Interviewer: The starting design is a 91-residue minibinder against a DUF5830 family protein from Natronomonas.

Target: MDESENPVELGVQLLARLEDAELALPDVIDRIETITTHPETTRAILEEAEKRGHITREGDTVKPAGGQFLSFESEVVSREGDFECRRCGASISTGYFMKLEAGEHGPFGSSCIRKVTGRE

Starting design: MKLKKIKLYLDSSDDETLTISPDDEEFKEILEALDSGKAEQVDGNPNIYRFKWFIEDDGTKTKYYYRVYPDKDKETATVDIFHLSSEKLKR

This is the structural model for those sequences.
């Protein structure tokens, strides 16, 4: 299958791995925007992640379920190249990618992949 | 902001959008919210703005969250509106 085939599933899996105890809805959407800025897709990600129990919304606060954090040693790979970080747009020579079930998500700089997952 | 057109994505889940112009009240309200200084730029993506908005109607206070995605020419923007909560303020 095409590695870009299912941005909704990719987003849901990202939200399943968040390490934050809670965060504001705007911050969750910032992380989804590393995958998509299409409003319909963003809404589908939020709805499906909540339906599956990966997140809970309480007003403007989102609480990830937790307990499924990425292993940076086994579920993150780095590659050398000429990339733009999907979070901040900076040019980077080492790109970090999350290995999610739906596909790889990246590239990110090393600090940005920590911020996107809530490890930072 | 010199917007001439806004594409709205509303909280209803249809795949259709509304296109509004400066003559529409919703356009003026969004532009006023942007111009009032309430809007924040998104960290790492300064072209995107975000803000919250409260509307009271018939004793109900509804809280919305707006994200604004201006096009490169800054004459058109896409606005995504999320419903956050509704609360009855009185009896």
């Amino acid at each position: 299958m095409d590695e870009s085939e299912n941005p909704v599933e990719l987003g849901v899996q990202l939200l399943a791995r968040l390490e934050d105890a809670e965060l504001a809805l705007p911050d969750v959407i910032d992380r989804i925007e590393t995958i998509t800025t299409h409003p319909e897709t963003t809404r589908a990600i939020l709805e499906e992640a909540e339906k599956r129990g990966h997140i809970t919304r309480e007003g403007d606060t989102v609480k990830p379920a937790g307990g499924q954090f990425l292993s940076f040693e086994s579920e993150v790979v780095s590659r050398e190249g000429d990339f733009e970080c999907r979070r901040c747009g900076a040019s980077i020579s080492t790109g970090y990618f999350m290995k999610l079930e739906a596909g790889e998500h990246g590239p990110f700089g090393s600090s940005c992949i920590r911020k996107v997952t809530g490890r930072e | 902001m010199k917007l001439k057109k806004i594409k709205l994505y509303l909280d209803s889940s249809d795949d259709e959008t509304l296109t509004i112009s400066p003559d529409d009240e919703e356009f003026k309200e969004i532009l006023e919210a942007l111009d009032s200084g309430k809007a924040e730029q998104v960290d790492g993506n300064p072209n995107i703005y975000r803000f919250k908005w409260f509307i009271e109607d018939d004793g109900t206070k509804t809280k919305y969250y707006y994200r604004v995605y201006p096009d490169k020419d800054k004459e058109t923007a896409t606005v995504d509106i999320f419903h956050l909560s509704s609360e009855k303020l009185k009896r």

How does the binder sit?

Designer: Every structure and outcome here is computed, and none is measured. The binder lays its strands against target helices and nearby loops. Its Y9, Y65, Y69 and F82 cover a patch that includes target P26, I29, T37 and P39. Binder R50 and R67 pair with acids among target D27, D30 and E33, while binder D11 and D80 pair with target R43. I'll mark target residues as such; all others are the binder's.

Interviewer: Each design builds on the best so far, the incumbent. What does N45R do?

Designer: N45 is a loop residue with no steady target contact. With arginine there, the design scores above the start and becomes the incumbent. R45 grazes target E33, T34 and R87, and I48 settles against target E33. A long, positive side chain probably suits this acidic edge.

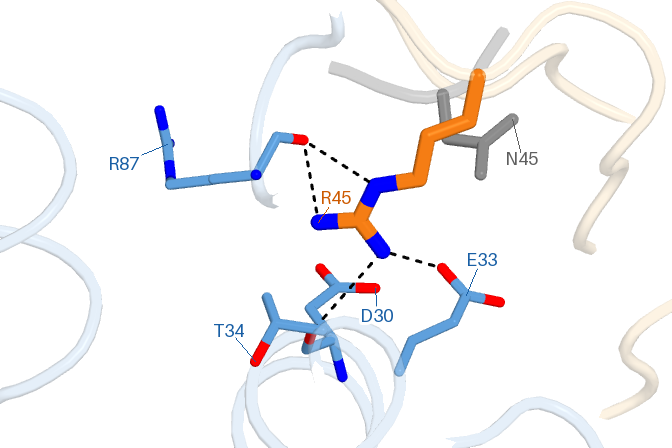
N45R, with the old side chain in gray, the new in orange, and target D30, E33, T34 and R87 in blue. Only one of the repeated predictions is pictured each time, with dashes for its possible hydrogen bonds; some don't hold up in repeat predictions, and the text doesn't count them.

Interviewer: And G44Y, next door?

Designer: The loop glycine just brushes target C88 and G89. Computed binding holds level, so glycine stays. The tyrosine hydrogen-bonds to target D30 and rests on target R87 and C88, but I48 leaves target E33, which may offset the gain.

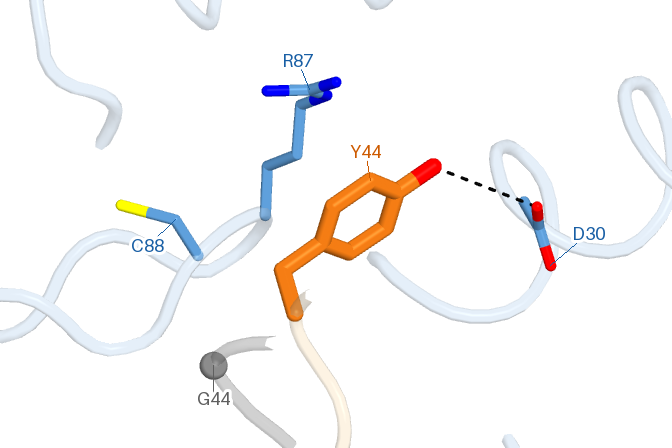
G44Y beside target D30, R87 and C88.

Interviewer: What about Y9A/D14S/F82L?

Designer: Y9, on the first strand, covers target P39 and E40. F82, on the fifth, meets target L25, I29, T42 and R43, while loop residue D14 has no steady partner. This design scores far below the incumbent and cannot be placed reliably on the target. Removing both rings probably strips away important packing, though no single substitution can be blamed.

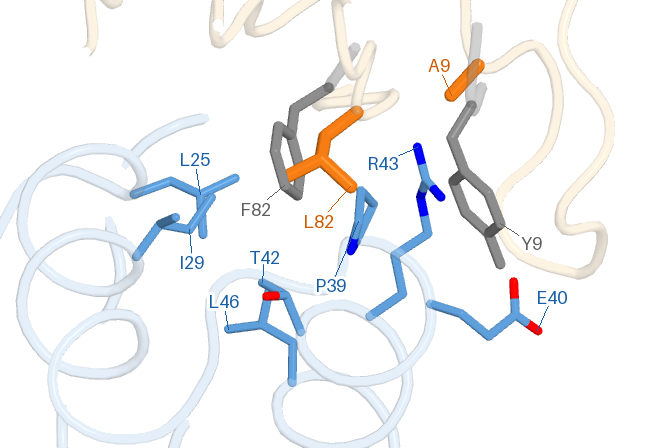
F82L and Y9A with target L25, I29, P39, E40 and R43.

Interviewer: How does D80N fare?

Designer: D80, on the fifth strand, touches target P39 and forms a salt bridge with target R43. The design ties with the incumbent and is set aside. Asparagine keeps the packing and hydrogen-bonds to that arginine, so the charge seems dispensable.

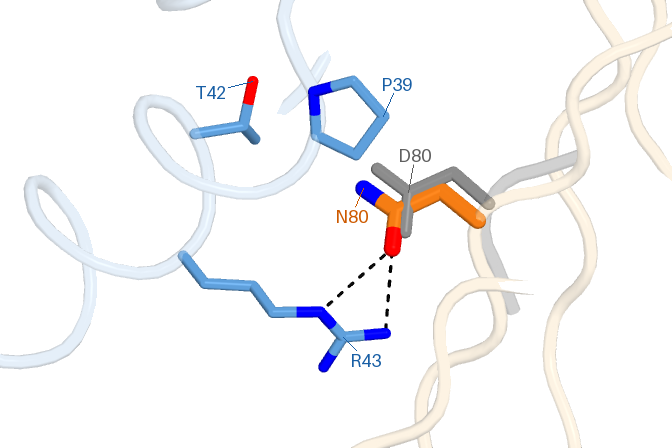
D80N near target P39, T42 and R43.

Interviewer: What happens with I48L/Y65L/R67Q?

Designer: On the third strand, I48 touches target E33. On the fourth, Y65 covers target P26 and I29, and R67 lies on target I29 while pairing with target D30 and E33. Computed binding goes down. L48 and Q67 make only glancing contact, and L65 keeps just target P26. The lost salt bridges and smaller side chains could both contribute, even though R45 now pairs with target D30.

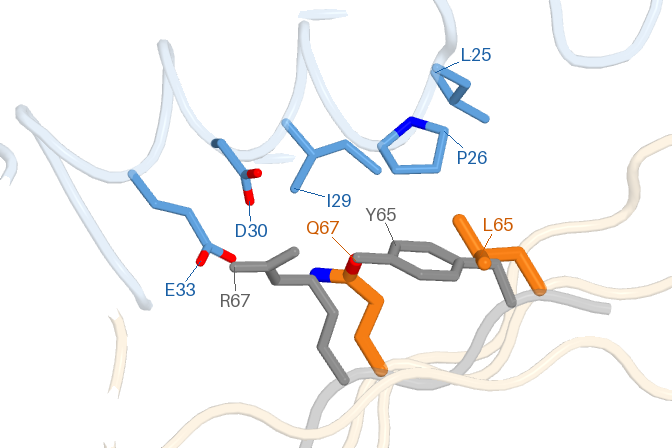
R67Q and Y65L facing target L25, P26, I29, D30 and E33.

Interviewer: And I48V alone?

Designer: This trims the isoleucine lying against target E33. The result is about even, and I48 remains. Valine scarcely reaches the glutamate, suggesting that this contact matters little.

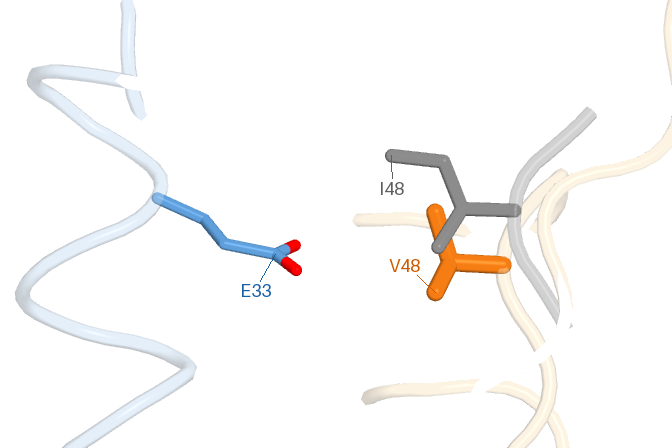
I48V next to target E33.

Interviewer: Suppose it comes as part of D14Y/I48V/I81L?

Designer: Besides I48 on target E33, that involves D14, with no steady contact, and I81, whose backbone hydrogen-bonds to target R43. Computed binding hardly moves, and none is kept. Y14 finds no partner, V48 again makes faint contact, and L81 retains the bond, as one might expect of a main-chain interaction.

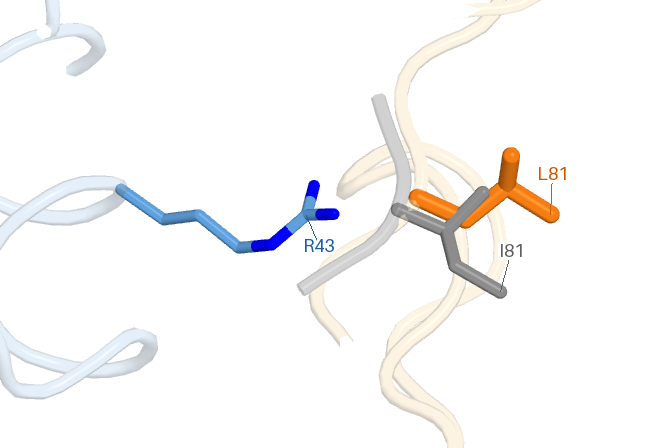
I81L with target R43.

Interviewer: What does H83L do?

Designer: H83, on the fifth strand, has a backbone hydrogen bond to target R57. The design scores level with the incumbent, so histidine stays. Leucine makes the same bond, which apparently doesn't depend on the side chain.

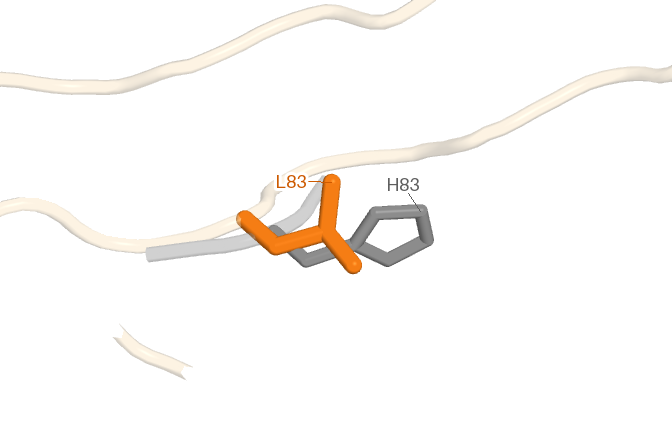
A close-up of H83L, with no target residue near enough to be drawn.

Interviewer: How about K52Y?

Designer: K52, on the third strand, pairs with target D60 in the starting design but has no steady contact in the incumbent. Computed binding goes up, and Y52 is carried forward. The ring only skims target P26, while Y9 gains hydrogen bonds to target E40 and R43, and I48 shifts to target T37. The benefit may come indirectly, from how the binder seats itself.

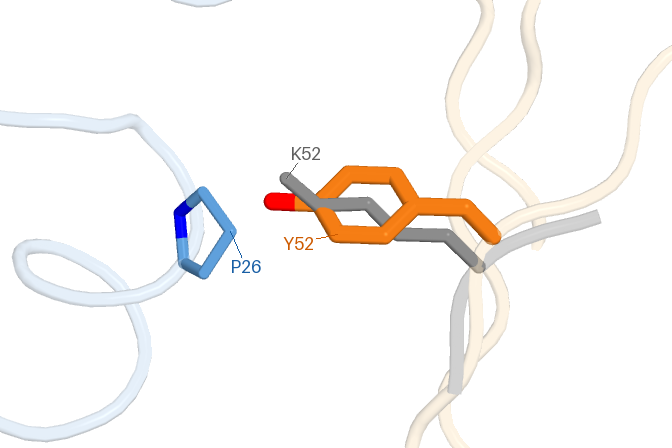
K52Y near target P26.

Interviewer: Back in the loop, what about G44A?

Designer: Here the glycine lightly touches target R87 and C88. The design scores below the incumbent. Alanine rests on target R87, but Y9 and D11 lose their bonds to target R43, and I48 leaves target T37. Since the larger tyrosine is tolerated on an earlier incumbent, simple crowding doesn't explain this.

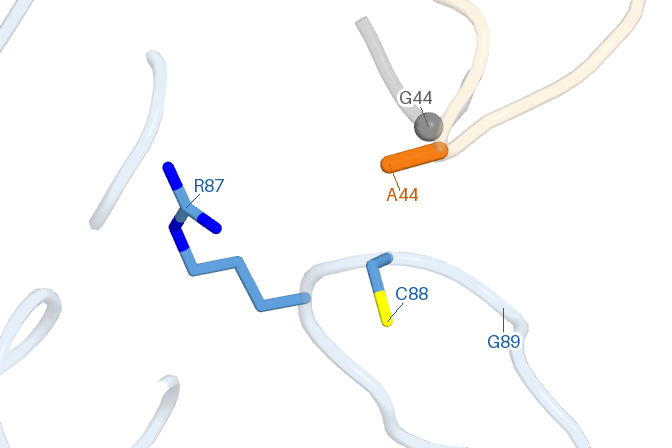
G44A alongside target R87, C88 and G89.

Interviewer: What does D80N do with Y52 in place?

Designer: D80 still sits on target P39 and pairs with target R43. Computed binding is essentially unchanged, and aspartate stays. A hydrogen bond again replaces the salt bridge, seemingly an even trade.

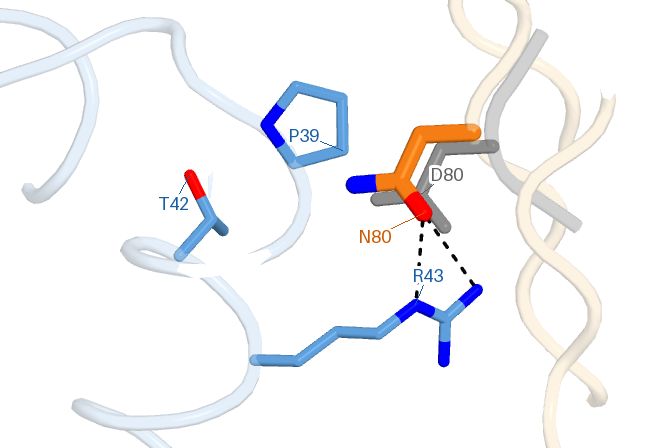
D80N with target P39, T42 and R43.

Interviewer: And Y9H/Y65F/Y69N?

Designer: Y9 covers target P39 and E40, and Y65 covers target P26 and I29. Y69, on the fourth strand, hydrogen-bonds to target E33 and also lies against target T37 and P39. Together the substitutions send computed binding down. F65 keeps its packing and H9 contacts target P39 and R43, but N69 hardly reaches the surface. Lost coverage at 69 is a plausible cause, though it isn't isolated.

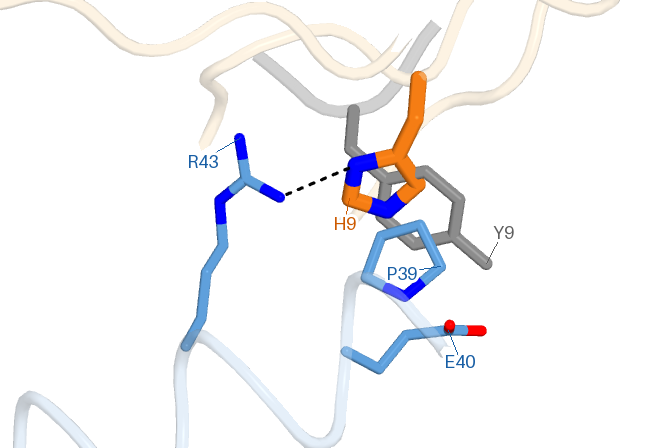
Y9H beside target P39, E40 and R43.

Interviewer: What comes of D11Q?

Designer: From its loop, D11 forms a salt bridge with target R43. The glutamine design scores below the incumbent. Q11 has only a backbone hydrogen bond to that arginine, and Y9, I48 and Y69 also lose contacts. The negative charge may help hold this side of the binder in place.

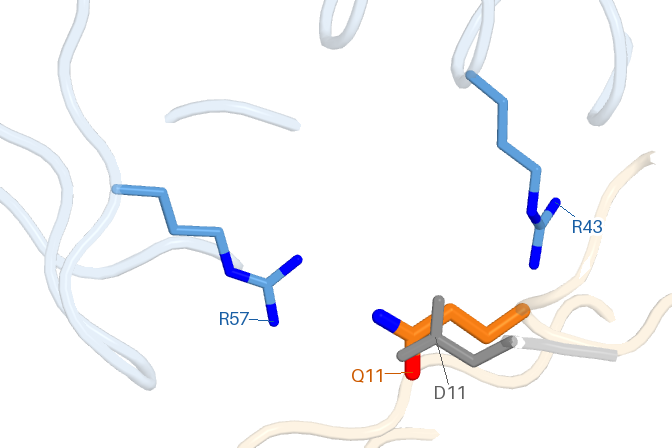
D11Q with target R43 and R57.

Interviewer: What about D80G?

Designer: That removes the side chain contacting target P39 and R43. The design comes out about level and isn't adopted. Glycine just grazes the proline, while D15 picks up a salt bridge to target R43, perhaps compensating.

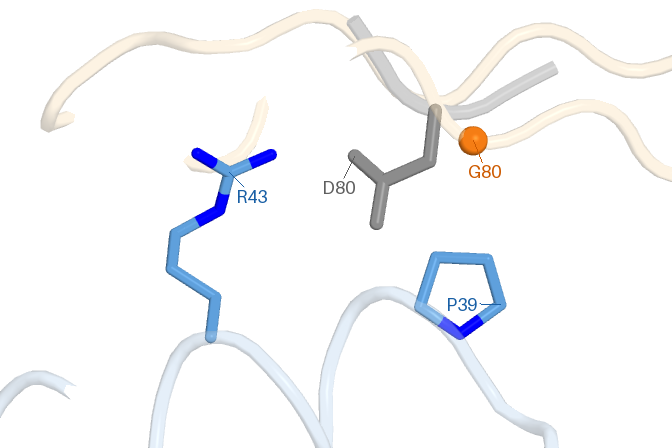
D80G near target P39 and R43.

Interviewer: How does P70V/T78E/L84V do?

Designer: P70, on the fourth strand, has no steady contact. On the fifth, T78 touches target P39, and L84 touches target L25 and D60. This design scores above the incumbent and replaces it. V70 stays off the target, E78 keeps the proline contact, and V84 lies on target G59 and D60. Y52 now packs against target D60 and hydrogen-bonds to it, as K63 loses its salt bridge there. A closer fit at that target loop may help, but the credit belongs to the set.

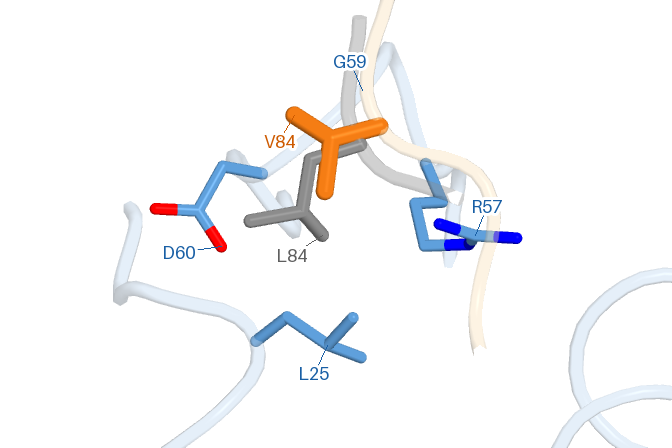
L84V among target L25, R57, G59 and D60.

Interviewer: And V84T?

Designer: V84 rests against target G59 and D60. Computed binding stays about the same, so valine is retained. Threonine, similar in shape, keeps the aspartate contact, and this polar edge seems to accept a hydroxyl.

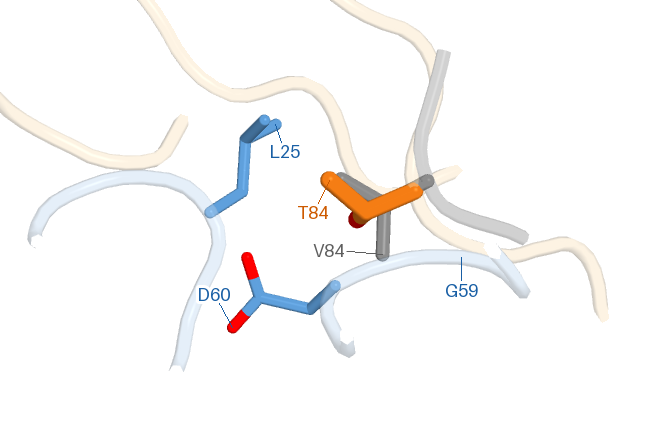
V84T with target L25, G59 and D60.

Interviewer: What does D80N give on this incumbent?

Designer: D80 now packs against both target P39 and R43, with its salt bridge intact. Computed binding goes up, making this the incumbent. N80 keeps the packing and hydrogen-bonds to target R43 and the backbone of target P39, while I48 regains target T37. An amide can donate a hydrogen bond to a backbone carbonyl, which a charged aspartate cannot. That bond is absent from the earlier D80N designs, so the benefit probably depends on the surroundings.

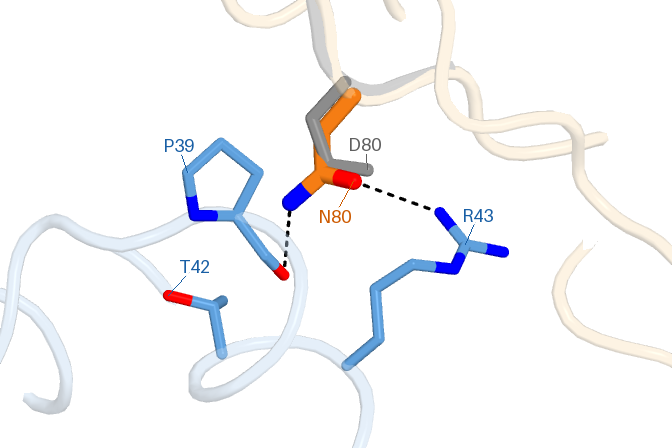
D80N facing target P39, T42 and R43.

Interviewer: What about F51M/W53R/N80L?

Designer: F51 and W53, on the third strand, have no steady target contact, and N80 has those bonds to target P39 and R43. The design scores above the incumbent, and all three substitutions carry forward. L80 nestles against target T42 and R43, and K63 pairs with target D60 again. Salt bridges from D11 to target R43 and from R50 to target D30 disappear. Leucine may suit the nonpolar parts of the threonine and arginine, but the other substitutions could contribute by adjusting the sheet.

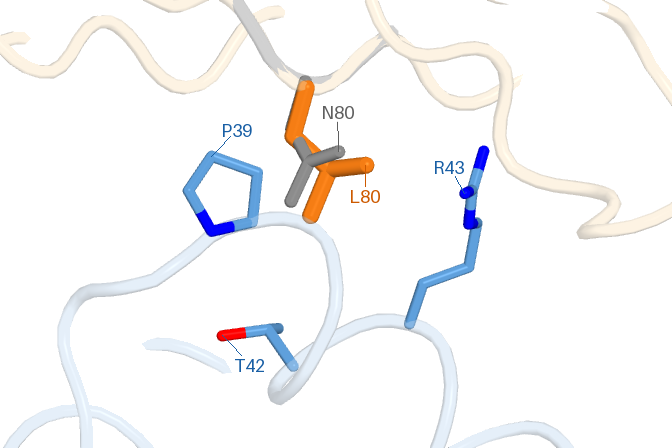
N80L against target P39, T42 and R43.

Interviewer: And D11E?

Designer: D11 now pairs with target R57. There is no real change in computed binding, so the incumbent stands. Glutamate keeps that salt bridge, suggesting either acid can reach.

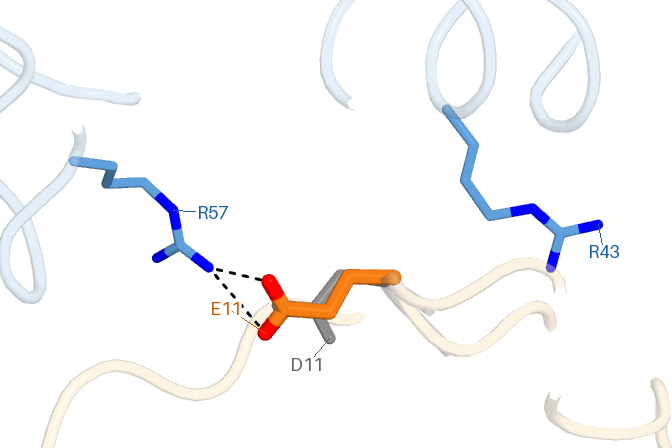
D11E near target R43 and R57.

Interviewer: Which design is best overall?

Designer: The one carrying N45R/F51M/K52Y/W53R/P70V/T78E/D80L/L84V relative to the start. It scores far above the starting design, and its interface is predicted with confidence.

Its sequence: MKLKKIKLYLDSSDDETLTISPDDEEFKEILEALDSGKAEQVDGRPNIYRMYRFIEDDGTKTKYYYRVYVDKDKETAEVLIFHVSSEKLKR

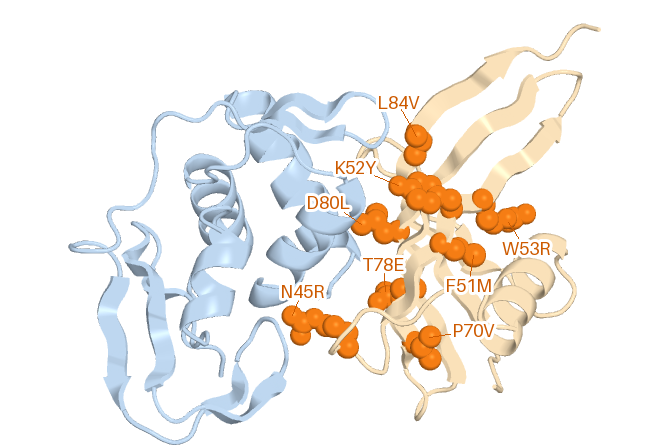
The whole final complex, with the target pale blue, the binder pale orange and side chains that differ from the start as orange spheres.

Interviewer: So what does this target want from a binder?

Designer: The predictions favor aromatic rings at binder positions 9, 65, 69 and 82, covering the surface around target L25, P26, I29, T37 and P39. They favor arginines at 45 and 67 near target D30 and E33, tyrosine at 52 beside target D60, and an acid at 11 within reach of target R43 or R57. Position 80 needs no charge: asparagine helps in one setting, and the best design has leucine against target T42 and R43. Valine and threonine do equally well at 84, while 81 and 83 bond through the backbone and tolerate leucine.

They argue against shrinking several of the central rings or R67 together, against glutamine at 11, and against alanine at 44. Extra contacts alone don't ensure higher computed binding, and a substitution that ties on one incumbent can be worth revisiting once its neighbours change.